The target is a response regulator receiver domain-containing protein from Flavobacterium.

Target sequence: MITNAHQLTPAPQNLPVQKTCFFIDDDEDDRDFFCAAIQEIDPTIKCVFATDGIDAMSQLHAGEWVPDYIFVDMNMPLMDGKQCLVEIKKIQRLQNVPTYLYSTSSNPKLVAEILDMGATDFLIKPTSMVALEHLLKEIVV

Starting binder, a 67-residue minibinder: QFTREDERAIMKVELAVLRFLKGGLSPEDFERIIEEAMAASSPEVRRRMRRVIEEKFAEYERRRRAQ

Here is the predicted structure of the unmutated complex.
């Protein structure tokens, strides 16, 4: 009987899976609201922040990681949410990452445009923590 | 009825209560944040803030008893 003498060590199958939300917004209050809502929904979800689109792209290129969700504020200085969406979608490893535009208001033509550009959805920033928690629970749970 | 600024002020109060109840905010900082928010707000907005505070404390107490 001839058998392979080497046993291959199986890949670790019980590695913890921590979901990561990448939230790109220049407003400190909006980052605080987002994080608090996510922590209320599931404290095991990691929140990673960028303060603008340039900071976001620097982190995405340097980190080589793939967030589970990306949320991009629509109105940011220098690189707005639409420009940020374009740049994110140029990164091949991120093309299938759910990416949401997040704004205080909507315009139907703008919404149609960003969906055509590959955004998963366009979200209106809620005006209460309860509403924010409900919105995000439908996405990350 | 409420402006965007009013809604954000109410959200800040809501968040401050959440942080305080979870032990992430000192009593002194909590009181300062609430006092500043109320002082800057109309009577109508202050009434909404009080309701939010009361509702969050009540919700926290219900969760604590259920655990």
């Amino acid at each position: 009987m001839i058998t392979n003498a080497h046993q291959l060590t199986p890949a670790p199958q019980n590695l913890p899976v921590q979901k990561t939300c990448f939230f790109i917004d220049d407003d400190e209050d909006d980052r605080d609201f987002f994080c608090a809502a996510i922590q209320e929904i599931d404290p095991t979800i990691k929140c990673v922040f960028a303060t603008d689109g340039i900071d976001a792209m620097s982190q995405l290129h340097a980190g080589e990681w793939v967030p589970d969700y990306i949320f991009v504020d629509m109105n940011m200085p220098l690189m707005d949410g639409k420009q940020c969406l374009v740049e994110i979608k140029k990164i091949q490893r991120l093309q299938n990452v759910p990416t949401y535009l997040y704004s205080t208001s909507s315009n139907p033509k703008l919404v149609a445009e960003i969906l055509d550009m590959g955004a998963t959805d366009f979200l209106i920033k809620p005006t209460s923590m309860v509403a924010l928690e409900h919105l995000l629970k439908e996405i990350v749970v | 009825q409420f402006t965007r600024e009013d809604e954000r002020a109410i959200m800040k109060v809501e968040l401050a209560v959440l942080r305080f109840l979870k032990g992430g905010l000192s009593p002194e900082d909590f009181e300062r944040i609430i006092e500043e928010a109320m002082a800057a707000s109309s009577p109508e907005v202050r009434r909404r803030m009080r309701r939010v505070i009361e509702e969050k404390f009540a919700e926290y107490e219900r969760r604590r008893r259920a655990q």

All structures and outcomes here are predicted by computer, and none has been measured.

What does Met11Thr + Leu18Trp + Arg19Tyr do in the binder's first helix?

Result: Computed binding drops sharply, and the starting design remains the incumbent. Met11 lies against target Phe33, Thr127, Ser128 and Met129, while Leu18 and Arg19 only graze the target. The candidate has no reliable predicted placement, so no single swap can be blamed.

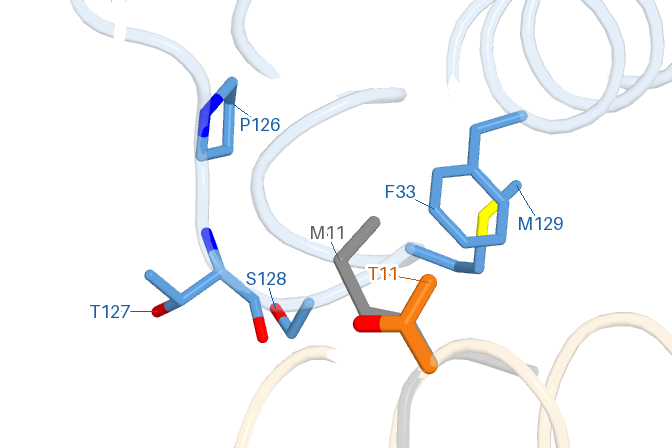
Met11Thr, overlaid on the earlier pose, near target Phe33 and Pro126 to Met129, with old side chains gray, new ones orange and target residues blue. Throughout, dashed lines are the polar contacts of just the one model drawn; the description keeps to bonds found in a majority of the models.

What follows from Arg8Lys, in the same helix?

Result: The modelled interface improves greatly, and this candidate becomes the incumbent. Arg8 forms salt bridges with target Asp27, Asp29 and Asp30. Lys8 keeps those to Asp27 and Asp29 and also rests against Phe33. Binder Arg4 takes over Asp30, touches target Lys125 and hydrogen-bonds to the backbone of Pro126, while binder Leu15 leaves target Asp32. The slimmer lysine may let Arg4 share the acidic patch.

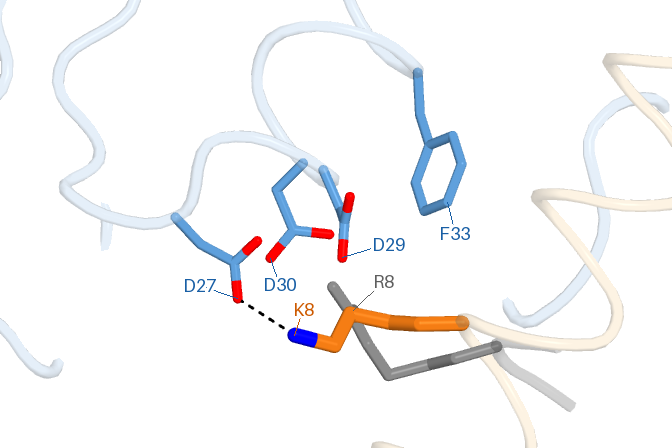
Arg8Lys with target Asp27, Asp29, Asp30 and Phe33.

How does Lys12Trp + Glu14Ser + Arg19Val fare?

Result: It scores far below the incumbent. The swaps remove the salt bridges from Lys12 to target Asp29 and from Arg19 to target Asp32, along with the carboxylate of Glu14, which hydrogen-bonds to the backbone of target Met129 and Val130. No dependable pose emerges, and these losses cannot be weighed separately.

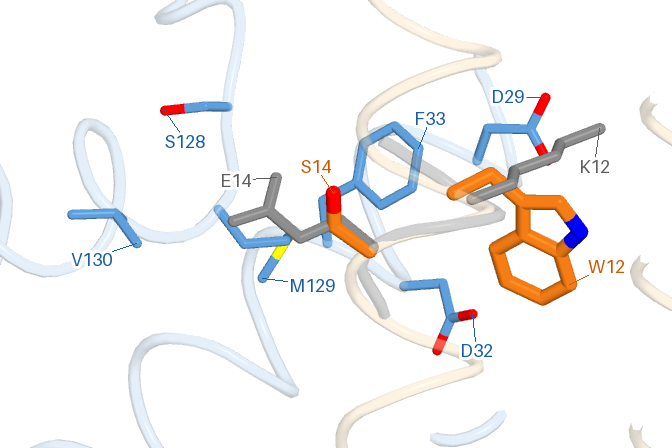
Lys12Trp + Glu14Ser, overlaid on the earlier pose, with target Asp29, Asp32, Phe33 and Ser128 to Val130.

What about Glu14Lys alone?

Result: Computed binding goes down steeply. The binder sits differently, with Lys14 against target Phe33 and the hydrogen bonds to Met129 and Val130 gone. Those target residues begin a helix, where exposed backbone NH groups generally suit a negative charge and may disfavor a positive one.

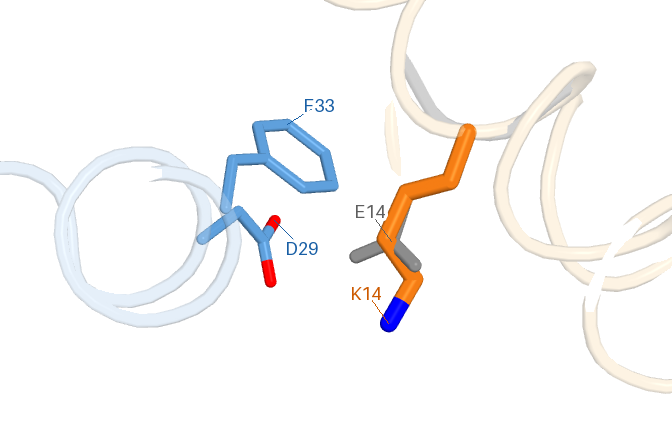
Glu14Lys with target Asp29 and Phe33, the old binder overlaid on the candidate's pose.

What is the effect of Glu7Gln, earlier in the first helix?

Result: The candidate is about level with the incumbent in silico and is not adopted. Both side chains lean on target Thr127, a contact that apparently does not need a charge.

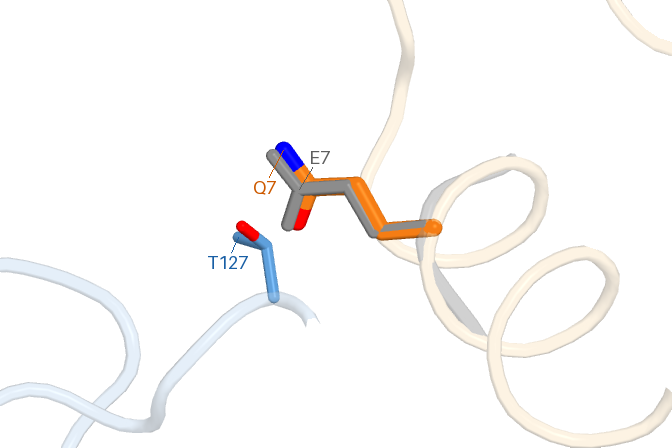
Glu7Gln beside target Thr127.

How does the design respond to Met11Asn?

Result: The modelled interface deteriorates severely. Met11 nestles between target Phe33 and the loop residues Thr127 and Ser128, whereas with Asn11 the binder cannot be placed with confidence. A short, polar amide is probably a poor substitute for a long, nonpolar side chain here.

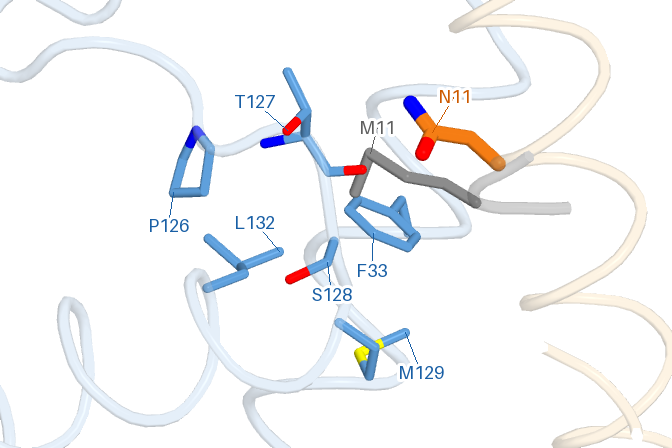
Met11Asn with target Phe33, Pro126 to Met129 and Leu132.

What happens with Met11His + Glu14Thr + Arg19Gly?

Result: This candidate underperforms badly in silico, with no trustworthy pose. It replaces the methionine beside target Phe33, the glutamate at the Met129 and Val130 backbone, and the arginine paired with Asp32. Losing Met11 could be enough, given the Asn11 outcome, but glycine also tends to destabilize helices.

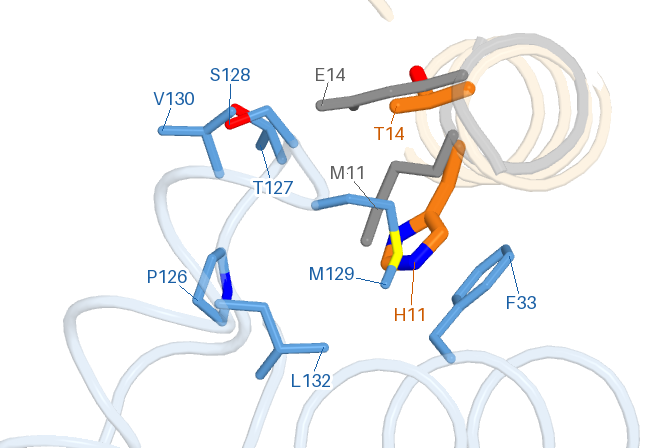
Met11His + Glu14Thr, overlaid on the earlier pose, with target Phe33, Pro126 to Val130 and Leu132.

Where does Glu7Asp + Glu14Gln + Arg19Ser leave the design?

Result: Computed binding goes down. Asp7 still meets target Thr127. Gln14 keeps the hydrogen bond to the backbone of target Met129 but not Val130, and Ser19 gives up the salt bridge to Asp32. Binder Leu18 gains contact with target Glu40. The lost polar contacts may add up, though none is tested alone here.

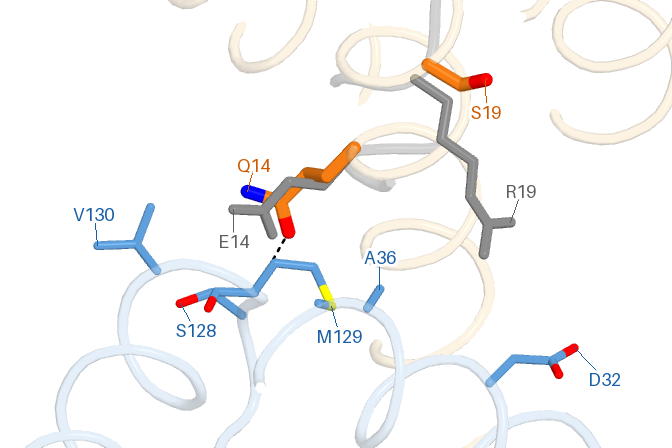
Glu14Gln + Arg19Ser with target Asp32, Ala36 and Ser128 to Val130.

What comes of Glu7Gln + Lys12Arg + Leu18Met?

Result: It outperforms the incumbent in silico and takes its place, so all three swaps carry forward alongside Lys8. Gln7 stays on target Thr127, and Arg12 preserves the salt bridge to Asp29 and the contact with Phe33. Where Leu18 only brushes target Glu133, the longer Met18 reaches Glu40 and Met129. Binder Lys8 also settles against target Asp29. Since Glu7Gln alone changes little, the gain plausibly involves position 12 or 18, but neither is isolated.

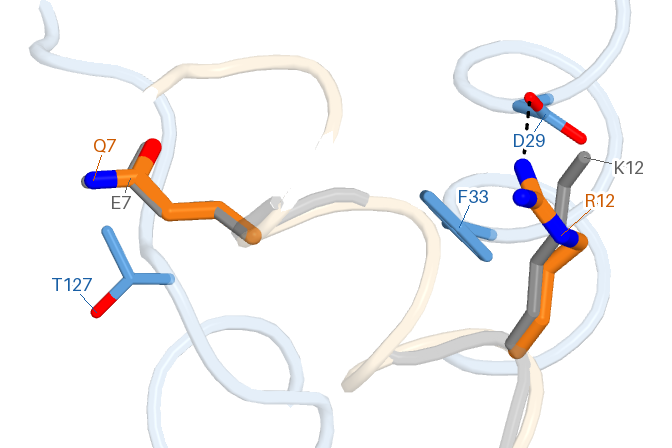
Lys12Arg + Glu7Gln with target Asp29, Phe33 and Thr127.

What does Gln7Tyr + Pro27Ala + Glu44Arg do, with one swap in each binder helix?

Result: Computed binding is essentially unchanged, and the incumbent stays. Tyr7 rests on target Thr127 as Gln7 does, so the ring seems to add little. Binder positions 27 and 44 make no lasting contact with the target before or after.

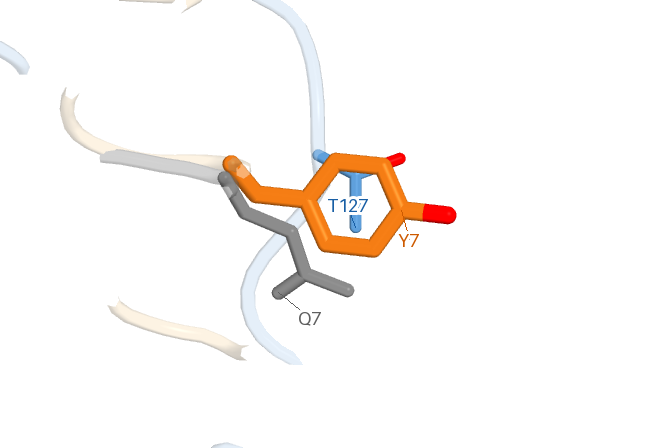
Gln7Tyr beside target Thr127.

How does Glu14Ala fare?

Result: It scores about even with the incumbent and is not kept. Ala14 still touches target Met129 but loses Ser128 and the backbone hydrogen bonds. Binder Leu15 shifts from target Met129 to Asp32, and binder Arg19 loses its salt bridge there. Binder Glu5 is no longer near the like charge of target Asp27. The hydrogen bonds of Glu14 thus appear dispensable in this design, suggesting that the trouble with Lys14 lies in what lysine introduces.

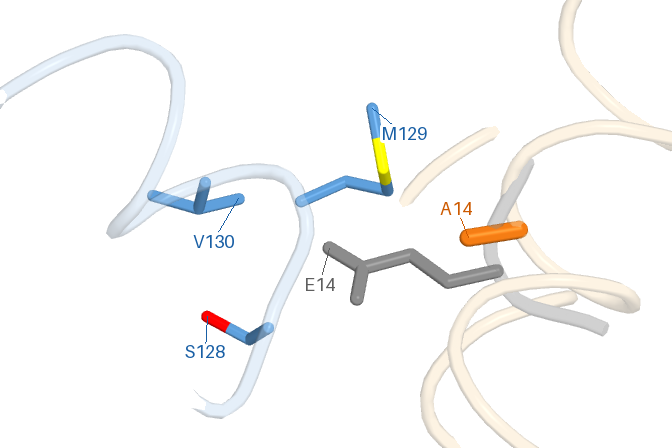
Glu14Ala with target Ser128, Met129 and Val130.

What about Val17Ala, also in the first helix?

Result: The modelled interface holds steady, and the incumbent is retained. Neither side chain consistently reaches the target, which probably explains the indifference.

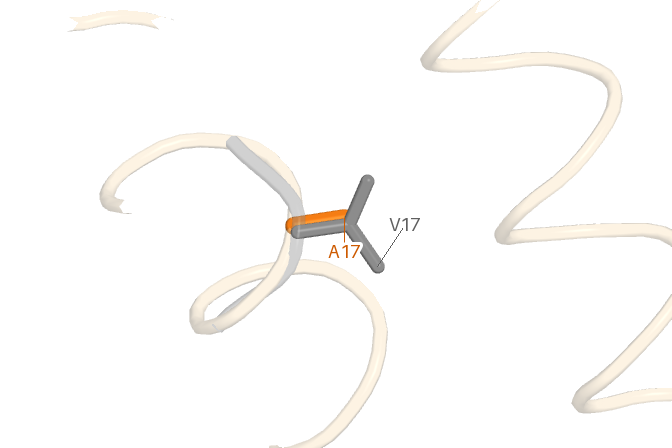
Val17Ala, with no target residue near enough to draw.

What follows from Lys8Arg + Glu14Asp + Leu15Met?

Result: The candidate scores below the incumbent. Arg8 reclaims target Asp30 and leaves Phe33, while binder Arg4 loses target Asp30, Lys125 and Pro126. Asp14 touches target Met129 without the backbone hydrogen bonds. Met15 keeps target Ala36 but trades Met129 for Asp32 and Phe33, and binder Arg63 pairs with target Glu40. The changes around position 8 reverse those of Arg8Lys, making that swap a likely contributor, though the others may matter too.

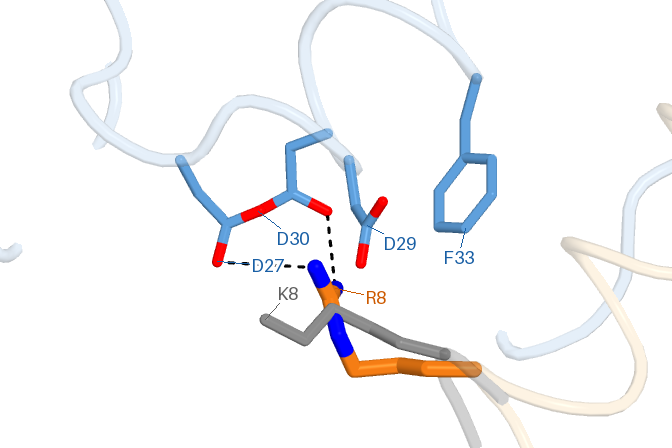
Lys8Arg with target Asp27, Asp29, Asp30 and Phe33.

What is the effect of Met11Gln?

Result: Computed binding falls a long way. Gln11 still meets target Phe33 and Thr127, even hydrogen-bonding to the Thr127 backbone, but loses Ser128 and Met129. Binder Arg4 also lets go of target Lys125 and Pro126. Glutamine is nearly as long as methionine, so this outcome and that of Asn11 together suggest that the site needs nonpolar character as well as reach.

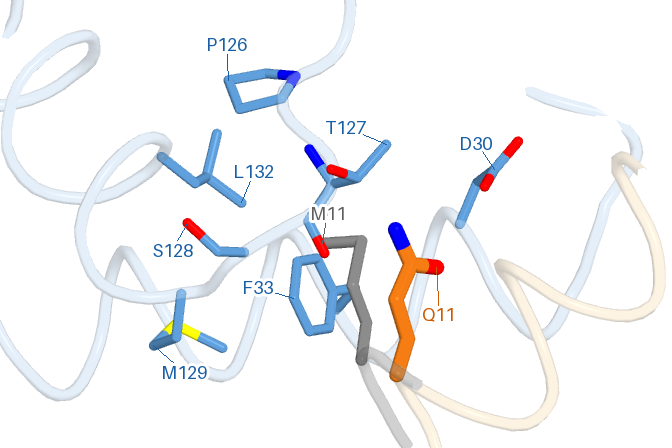
Met11Gln with target Asp30, Phe33, Pro126 to Met129 and Leu132.

What happens with Met11Thr + Glu14Val + Leu15Tyr?

Result: The modelled interface deteriorates markedly. The binder adopts another pose, with Thr11 against target Phe33 and Met129, and Val14 against Phe33. Tyr15 leaves target Ala36 to lie along Phe33 and Pro126 to Met129, hydrogen-bonding to the Pro126 backbone. The tyrosine seems to occupy the site Met11 vacates, yet its contacts do not compensate. The share of each swap is unknown.

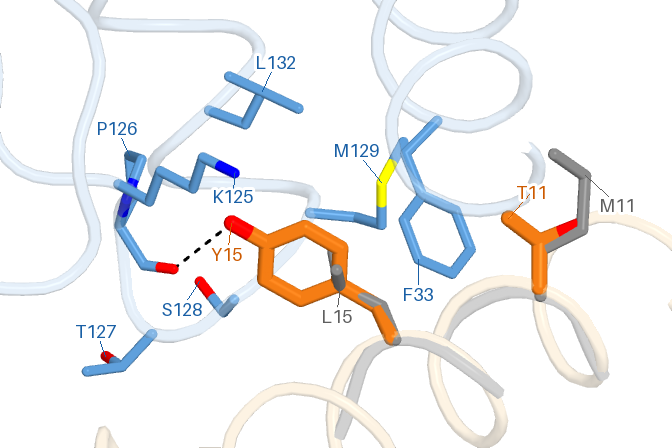
Leu15Tyr + Met11Thr with target Phe33, Lys125 to Met129 and Leu132, the old binder overlaid on the candidate's pose.

How does the design respond to Glu14Thr?

Result: Computed binding hardly moves, and the swap is not adopted. Like alanine, threonine keeps only the contact with target Met129, with the same changes at binder Glu5, Leu15 and Arg19. Small, uncharged side chains appear to be tolerated here, so Thr14 is unlikely to be the main reason for the earlier drop with Met11His + Glu14Thr + Arg19Gly.

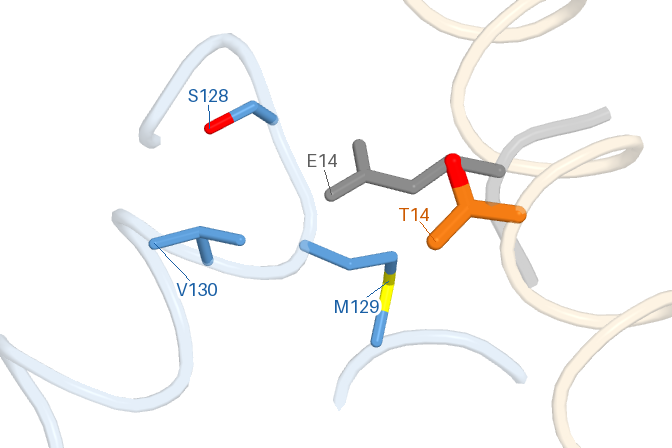
Glu14Thr with target Ser128, Met129 and Val130.

What comes of Lys8Met + Glu14Asp + Arg19Lys?

Result: It underperforms the incumbent in silico. Met8 lies against target Asp29 and Phe33 but cannot form the salt bridges to Asp27 and Asp29. Asp14 again lacks the backbone hydrogen bonds, and Lys19 does not hold target Asp32. Binder Arg4 leaves target Lys125, and binder Leu15 moves from target Ala36 toward Asp32 and Phe33. Because Ala14 and Thr14 shed those hydrogen bonds and the Asp32 salt bridge at little cost, the missing charge at position 8 is a reasonable suspect. Asp14 itself could also be unfavorable.

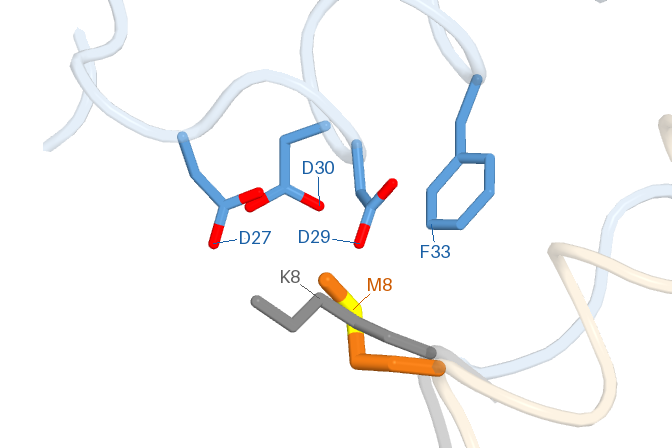
Lys8Met with target Asp27, Asp29, Asp30 and Phe33.

The best design overall carries Glu7Gln + Arg8Lys + Lys12Arg + Leu18Met. It scores far above the starting binder, and its interface is predicted with confidence.

Final sequence: QFTREDQKAIMRVELAVMRFLKGGLSPEDFERIIEEAMAASSPEVRRRMRRVIEEKFAEYERRRRAQ

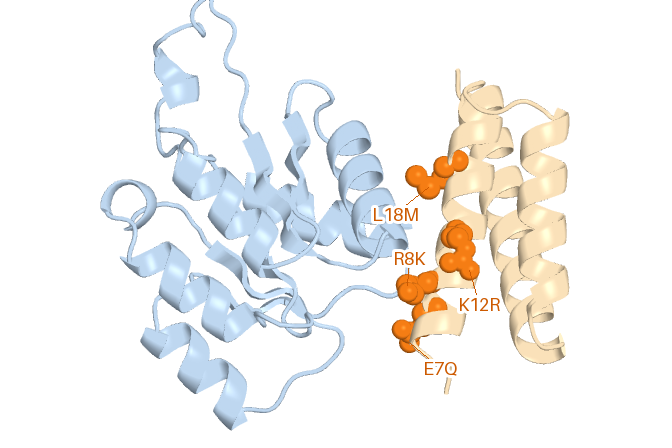
The whole final complex, with the target pale blue, the binder pale orange and side chains that differ from the start as orange spheres.

For this target, the predictions favor a helix that combines a nonpolar anchor with positive flanking side chains. The anchor is binder Met11, set between target Phe33 and Thr127 to Met129. Binder Leu15 and Met18 extend the nonpolar contact over target Ala36 and Met129, though neither is tested alone.

The acidic patch of target Asp27, Asp29 and Asp30 is best served in these models by binder Arg4, Lys8 and Arg12, with lysine strongly preferred to arginine at position 8. Binder Arg19 and Lys22 pair with target Asp32 and Glu40, although the Arg19 bridge can be lost with little predicted effect.

There is more freedom at binder position 7, which accepts glutamate, glutamine or tyrosine, at position 14, which accepts glutamate, alanine or threonine, and at the positions tested away from the interface. The predictions argue most clearly against polar replacements for Met11 and against lysine at position 14, and more tentatively against removing the positive charge at position 8.